# Substitutions in a minibinder against UPF0102 protein H0V09_08110

The target is the bacterial UPF0102 protein H0V09_08110.

Target sequence: MTPDGLCHGARELGNDGESAAALYLESRGFRIAARNLRIGRTEVDLVARKRGTLVFCEVKTRRSARLGLPELAVNARKQQRLLRAAAAYLARHPPAGEVRFDVISVVEDDRGHLRVRHIEGAFRPW

Starting binder sequence: MSRREKLKLFLMKELLKIPGFEEKFKKNHPELYEKVMKLIKNPDKEIKKVYEETAKAYRELMQ

All structures and substitution effects described here come from computation, with no experimental measurement.

## Design 1

What does Arg3Lys + Leu11Ile + Tyr51Lys do to the starting binder?

Prediction: Binding is reduced, and the model cannot place the binder reliably. Leu11, in the binder's first helix, originally rests against the target's Ala87 and Leu90, while Tyr51, in the fourth, grazes Leu90 and Ala91. A β-branched residue or a charge may suit this nonpolar patch poorly, but neither is tested alone. The starting binder remains the parent sequence.

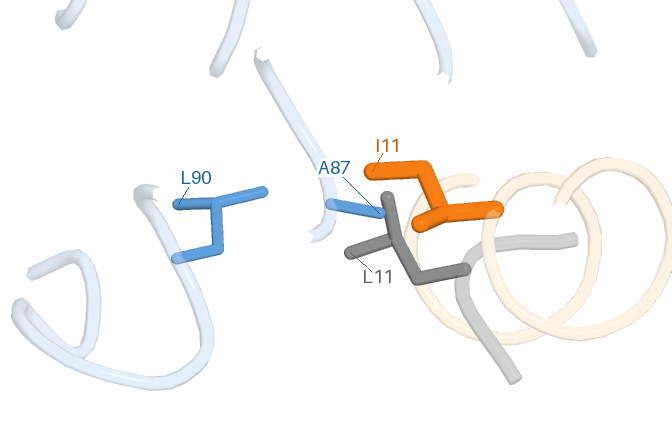
Leu11Ile near Ala87 and Leu90, with the old side chain gray, the new one orange and target residues blue. Dashes in these pictures mark polar contacts in a single prediction; a bond that most other predictions lack is treated as absent in the text.

## Design 2

How does Glu14Gln, which removes a charge from the first helix, compare?

Prediction: This design is expected to be a stronger binder, and it becomes the parent sequence. Both side chains lie against the target's Leu83, so the contacts do not explain the gain.

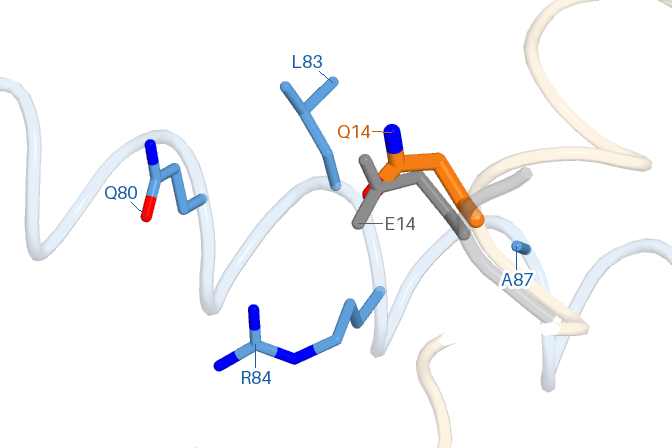
Glu14Gln with target residues Gln80, Leu83, Arg84 and Ala87.

## Design 3

What follows from Lys8Tyr + Ile18Val?

Prediction: Binding is essentially unchanged, so the parent sequence stays. Tyr8 only brushes the target's Pro95. In the loop after the binder's first helix, the shorter Val18 gives up isoleucine's contact with the target's Ala88 and just reaches Arg84.

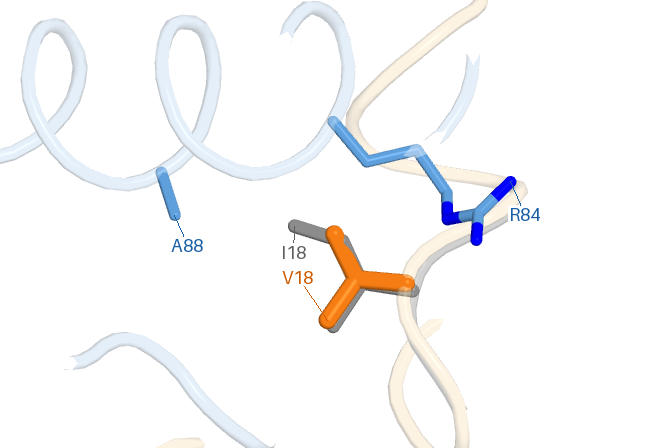
Ile18Val beside the target's Arg84 and Ala88.

## Design 4

What is the effect of Tyr58Ser, in the fourth helix?

Prediction: By the model, this design is far less likely to bind, and it is set aside. No dependable complex emerges. The tyrosine covers the target's Ala88 and Ala91, whose small side chains leave room for a ring against their helix. Serine is probably too small and polar to replace it.

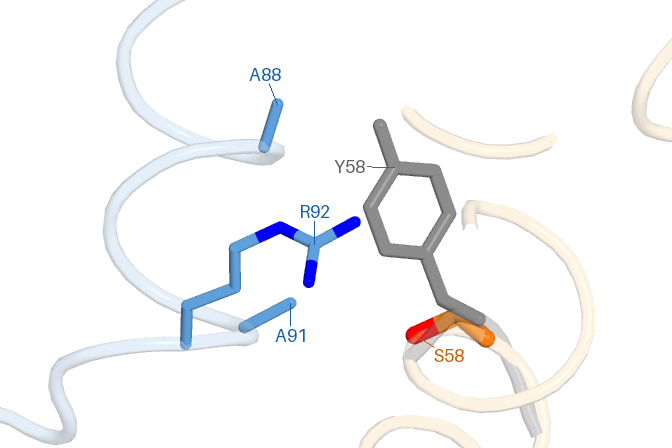
Tyr58Ser, overlaid on the parent's pose, with the target's Ala88, Ala91 and Arg92.

## Design 5

How does Leu7Lys + Met37Gln + Ala55Ser fare?

Prediction: The combination is computed to be favorable, and all three substitutions carry forward. Lys7, in the first helix, keeps leucine's packing against the target's Val99 and Trp126 and adds a hydrogen bond to the Gly97 backbone, as its long hydrocarbon stem and polar tip allow. Ser55 meets the target's Ala91 as alanine does, and position 37 lies off the interface. The individual contributions are unresolved.

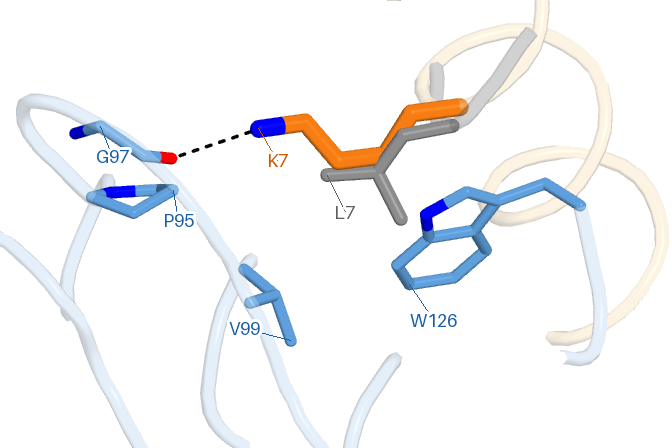
Leu7Lys among target residues Pro95, Gly97, Val99 and Trp126.

## Design 6

What happens with Lys7Leu + Ile18Asp + Thr54Phe?

Prediction: The design scores far below the parent sequence and is dropped. Leu7 cannot hydrogen-bond to the target's Gly97, Asp18 loses isoleucine's packing on Arg84 and Ala88, and Phe54 finds no lasting partner. The binder's Gln14 also loses contact with the target's Leu83. Several changes could therefore share the blame.

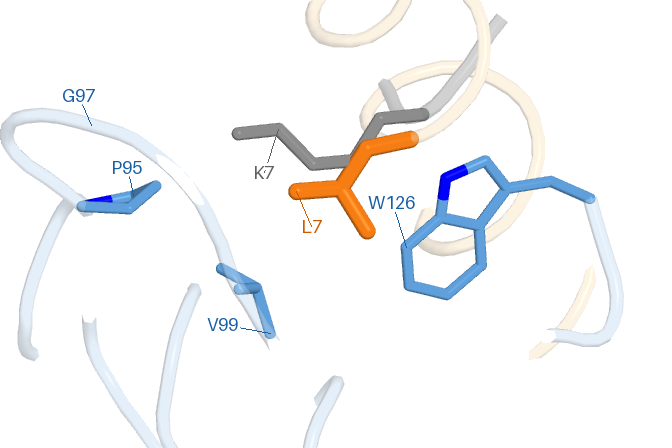
Lys7Leu with the target's Pro95, Gly97, Val99 and Trp126.

## Design 7

Where does Arg4Gln + Gln14His, both in the first helix, leave the binder?

Prediction: Binding is improved, making this the parent sequence. His14 retains the contact with the target's Leu83, adds packing against Arg84 and hydrogen-bonds to Gln80. Its flat, polar ring plausibly suits this mixed surface. Gln4 only skims the target's Gly97, though it may contribute.

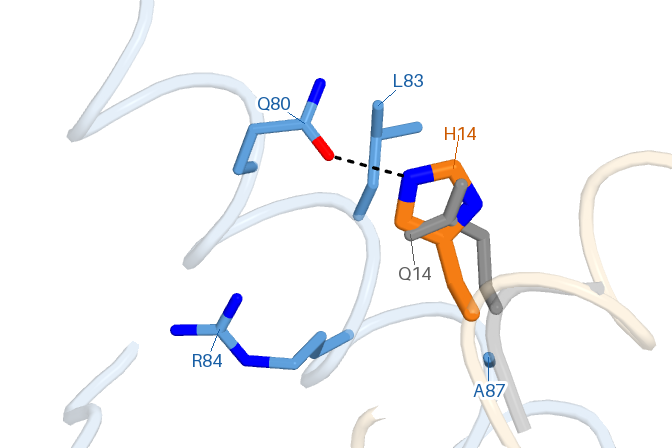
Gln14His facing target residues Gln80, Leu83, Arg84 and Ala87.

## Design 8

What results from Lys7Gln + Phe10Val + Leu11Phe?

Prediction: A stronger binder is expected, and these substitutions join the parent sequence. Like leucine, Phe11 touches the target's Ala87, Leu90 and Trp126, but it also reaches Ala86, Val99 and Phe101, spanning a hydrophobic pocket between helix and strands. Gln7 hydrogen-bonds to the target backbone at Val99 instead of Gly97. Val10 preserves the contacts with the target's Pro125 and Trp126. This design alone cannot show which change matters.

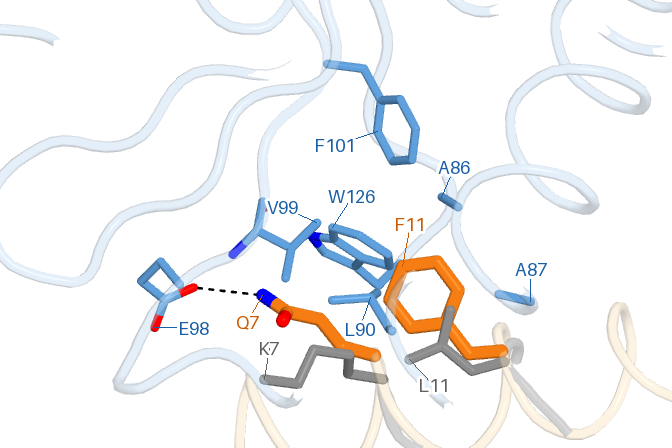
Leu11Phe and Lys7Gln with the target's Ala86, Ala87, Leu90, Glu98, Val99, Phe101 and Trp126.

## Design 9

What does Ile18Ala do on its own?

Prediction: The effect is computed to be about neutral, and isoleucine stays. Alanine no longer reaches the target's Ala88, and the binder's Lys17 loses Gln80 and Arg84, while its Leu15 gains Ala91. Packing from position 18 appears dispensable.

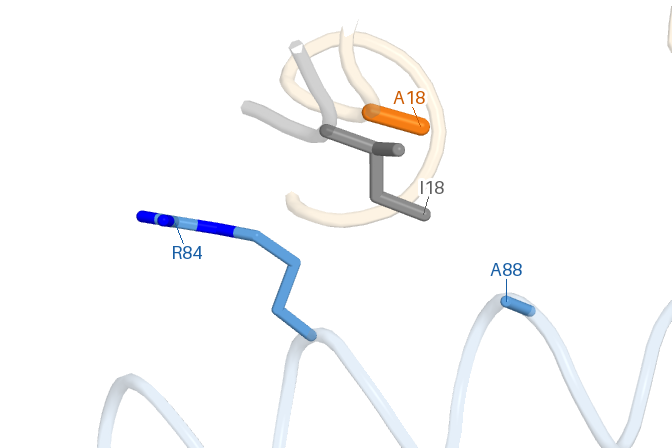
Ile18Ala near the target's Arg84 and Ala88.

## Design 10

How does Phe11Leu alone compare with the parent sequence?

Prediction: The two score about level, so phenylalanine is retained. Leucine loses the target's Val99 and Phe101 but keeps Ala86, Ala87, Leu90 and Trp126, and the binder's Arg3 gains a salt bridge to Glu98. The ring's extra reach is thus unlikely to explain design 8 by itself.

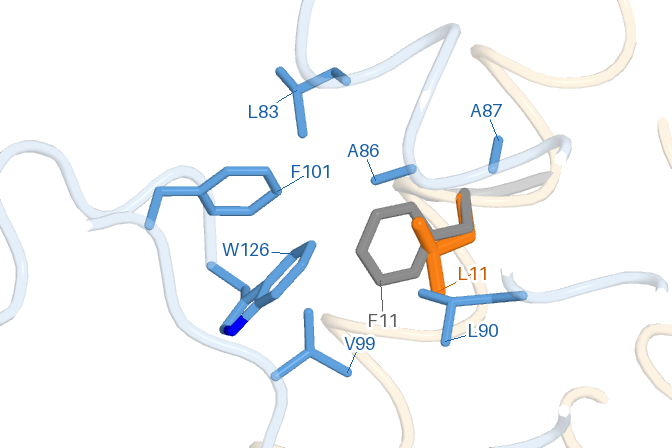
Phe11Leu amid target residues Leu83, Ala86, Ala87, Leu90, Val99, Phe101 and Trp126.

## Design 11

What comes of Lys6Ser + Tyr58Trp + Arg59Glu?

Prediction: Binding is greatly reduced, with no credible binding arrangement, and the design is discarded. In the parent sequence, Lys6 leans on the target's Trp126, Tyr58 covers Ala88 and Ala91, and Arg59 hydrogen-bonds to the Ala91 backbone. Serine is short, tryptophan may be too bulky, and glutamate cannot donate that bond. Any of these could contribute.

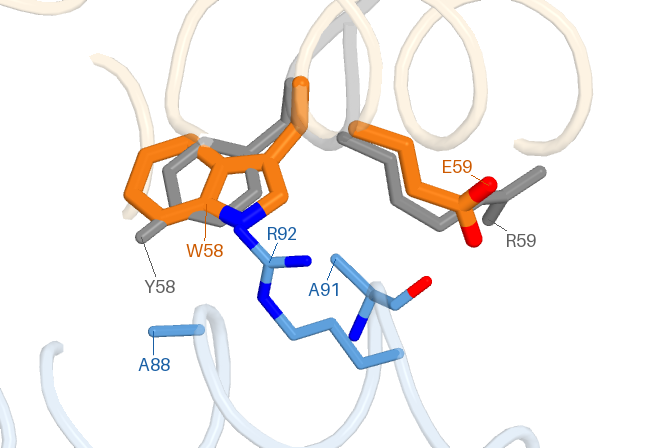
Tyr58Trp and Arg59Glu, overlaid on the parent's pose, with the target's Ala88, Ala91 and Arg92.

## Design 12

What is the effect of Tyr51Trp, in the fourth helix?

Prediction: The design is about as likely to bind as the parent sequence, which stays. The larger ring turns a glancing contact with the target's Leu90 and Ala91 into real packing. The binder's Lys17 meanwhile loses its hydrogen bond to Gln80, possibly offsetting this.

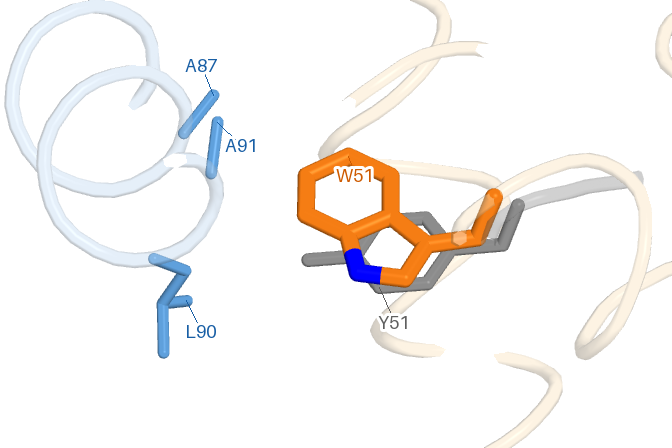
Tyr51Trp beside target residues Ala87, Leu90 and Ala91.

## Design 13

How does Arg3Phe + Val10Ala + Ile18Leu fare?

Prediction: This is expected to be a much weaker binder and is not kept. Phe3 packs against the target's Glu98 and Trp126, which arginine only brushes, and Leu18 adds Arg84 to its Ala88 contact. However, Ala10 loses the target's Pro125, and the binder's Lys17 no longer bonds to Gln80. Thinner packing at position 10 or a ring beside acidic Glu98 may cost something, but the contacts hardly explain so large a drop.

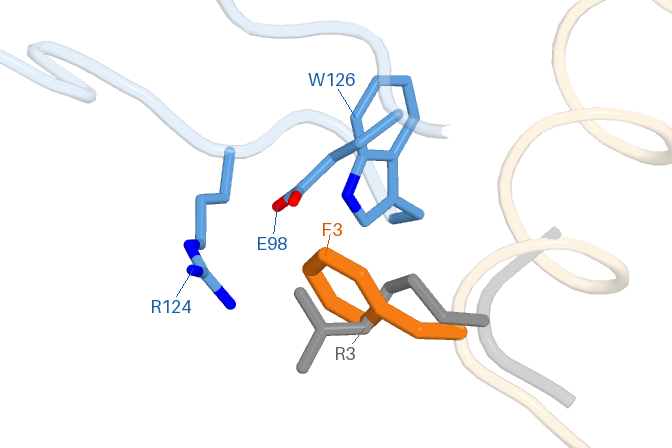
Arg3Phe near the target's Glu98, Arg124 and Trp126.

## Design 14

What does Arg59Tyr change?

Prediction: The substitution is computed to be unfavorable, so arginine remains. Tyrosine still meets the target's Arg92 but loses both the packing on Ala91 and the hydrogen bond to its backbone. Arginine's flexible, hydrogen-donating side chain probably fits the end of this target helix better.

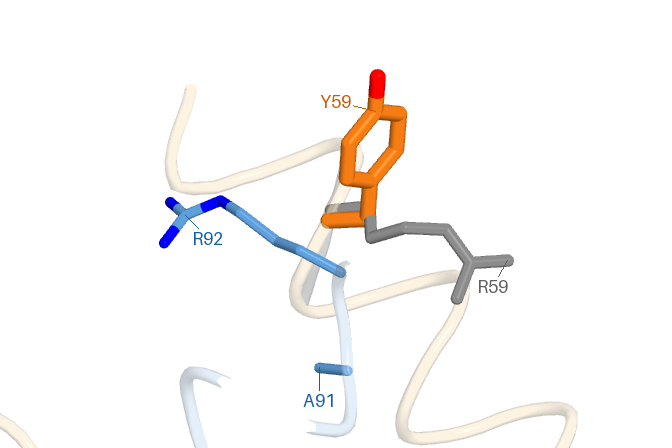
Arg59Tyr with target residues Ala91 and Arg92.

## Design 15

What follows from Phe11Leu + His14Glu + Gln63Lys?

Prediction: Binding is about unchanged, and the parent sequence stands. Glu14 keeps histidine's hydrogen bond to the target's Gln80 and its packing on Leu83, and forms a salt bridge with Arg84. Leu11 reaches less of the pocket, and the terminal Lys63, like glutamine, only grazes the target's Arg92. A negative charge at position 14 seems acceptable here, which cautions against reading design 2 as a simple charge effect.

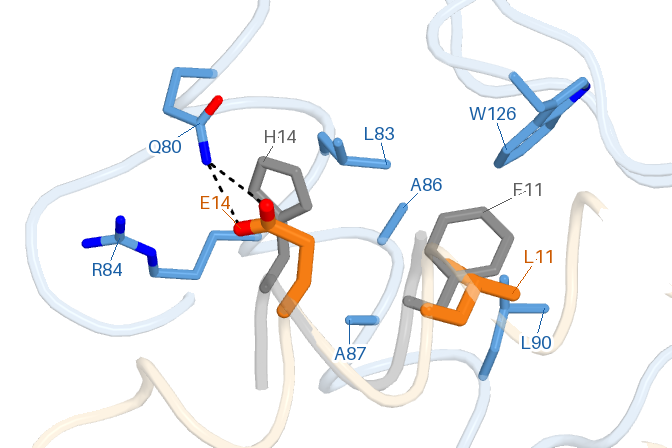
Phe11Leu and His14Glu with the target's Gln80, Leu83, Arg84, Ala86, Ala87, Leu90 and Trp126.

## Design 16

How does Gln7Met compare?

Prediction: It scores roughly level with the parent sequence and is not adopted. Methionine packs against the target's Val99 and Trp126 but loses the hydrogen bond to the Val99 backbone. The binder's Gln4 bonds to the Gly97 backbone and its Arg3 pairs with Glu98, perhaps compensating. A hydrogen bond from position 7 appears optional.

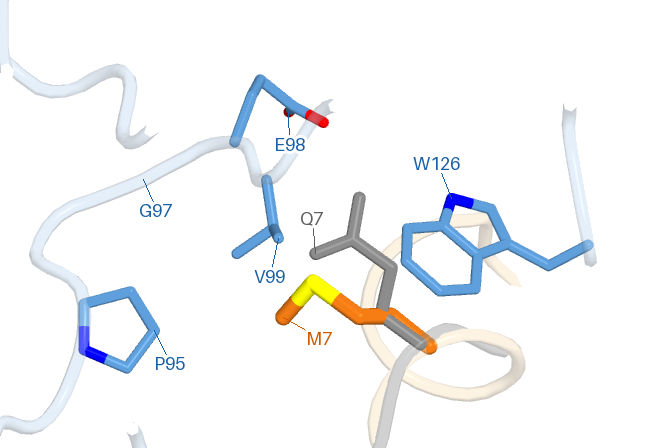
Gln7Met among target residues Pro95, Gly97, Glu98, Val99 and Trp126.

## What the predictions favor

The best binder overall is design 8, which scores far above the start and has a confidently modelled interface. It carries Arg4Gln + Leu7Gln + Phe10Val + Leu11Phe + Glu14His + Met37Gln + Ala55Ser.

Final binder sequence: MSRQEKQKLVFMKHLLKIPGFEEKFKKNHPELYEKVQKLIKNPDKEIKKVYEETSKAYRELMQ

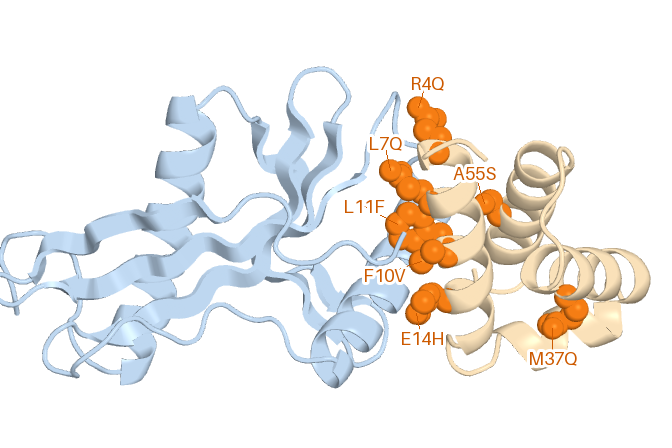
The final complex, with the target pale blue, the binder pale orange and side chains that differ from the start as orange spheres.

On the binder's first helix, the predictions favor phenylalanine or leucine at position 11, in the pocket around the target's Ala87, Leu90 and Trp126. Position 7 suits a long, unbranched side chain beside Val99 and Trp126, and position 10 a hydrophobic one that reaches Pro125. Position 14 suits a polar residue, histidine or glutamate, that lies on Leu83 and bonds to Gln80.

On the binder's fourth helix, they favor Tyr58 over the target's Ala88 and Ala91, and Arg59 bonding to the Ala91 backbone. The clearest things to avoid are serine at 58 and tyrosine at 59. Isoleucine at 11, alanine at 10, aspartate at 18 and lysine at 51 are among the suspects tested only in combination. Shortening residue 18 to alanine or enlarging residue 51 to tryptophan makes little predicted difference.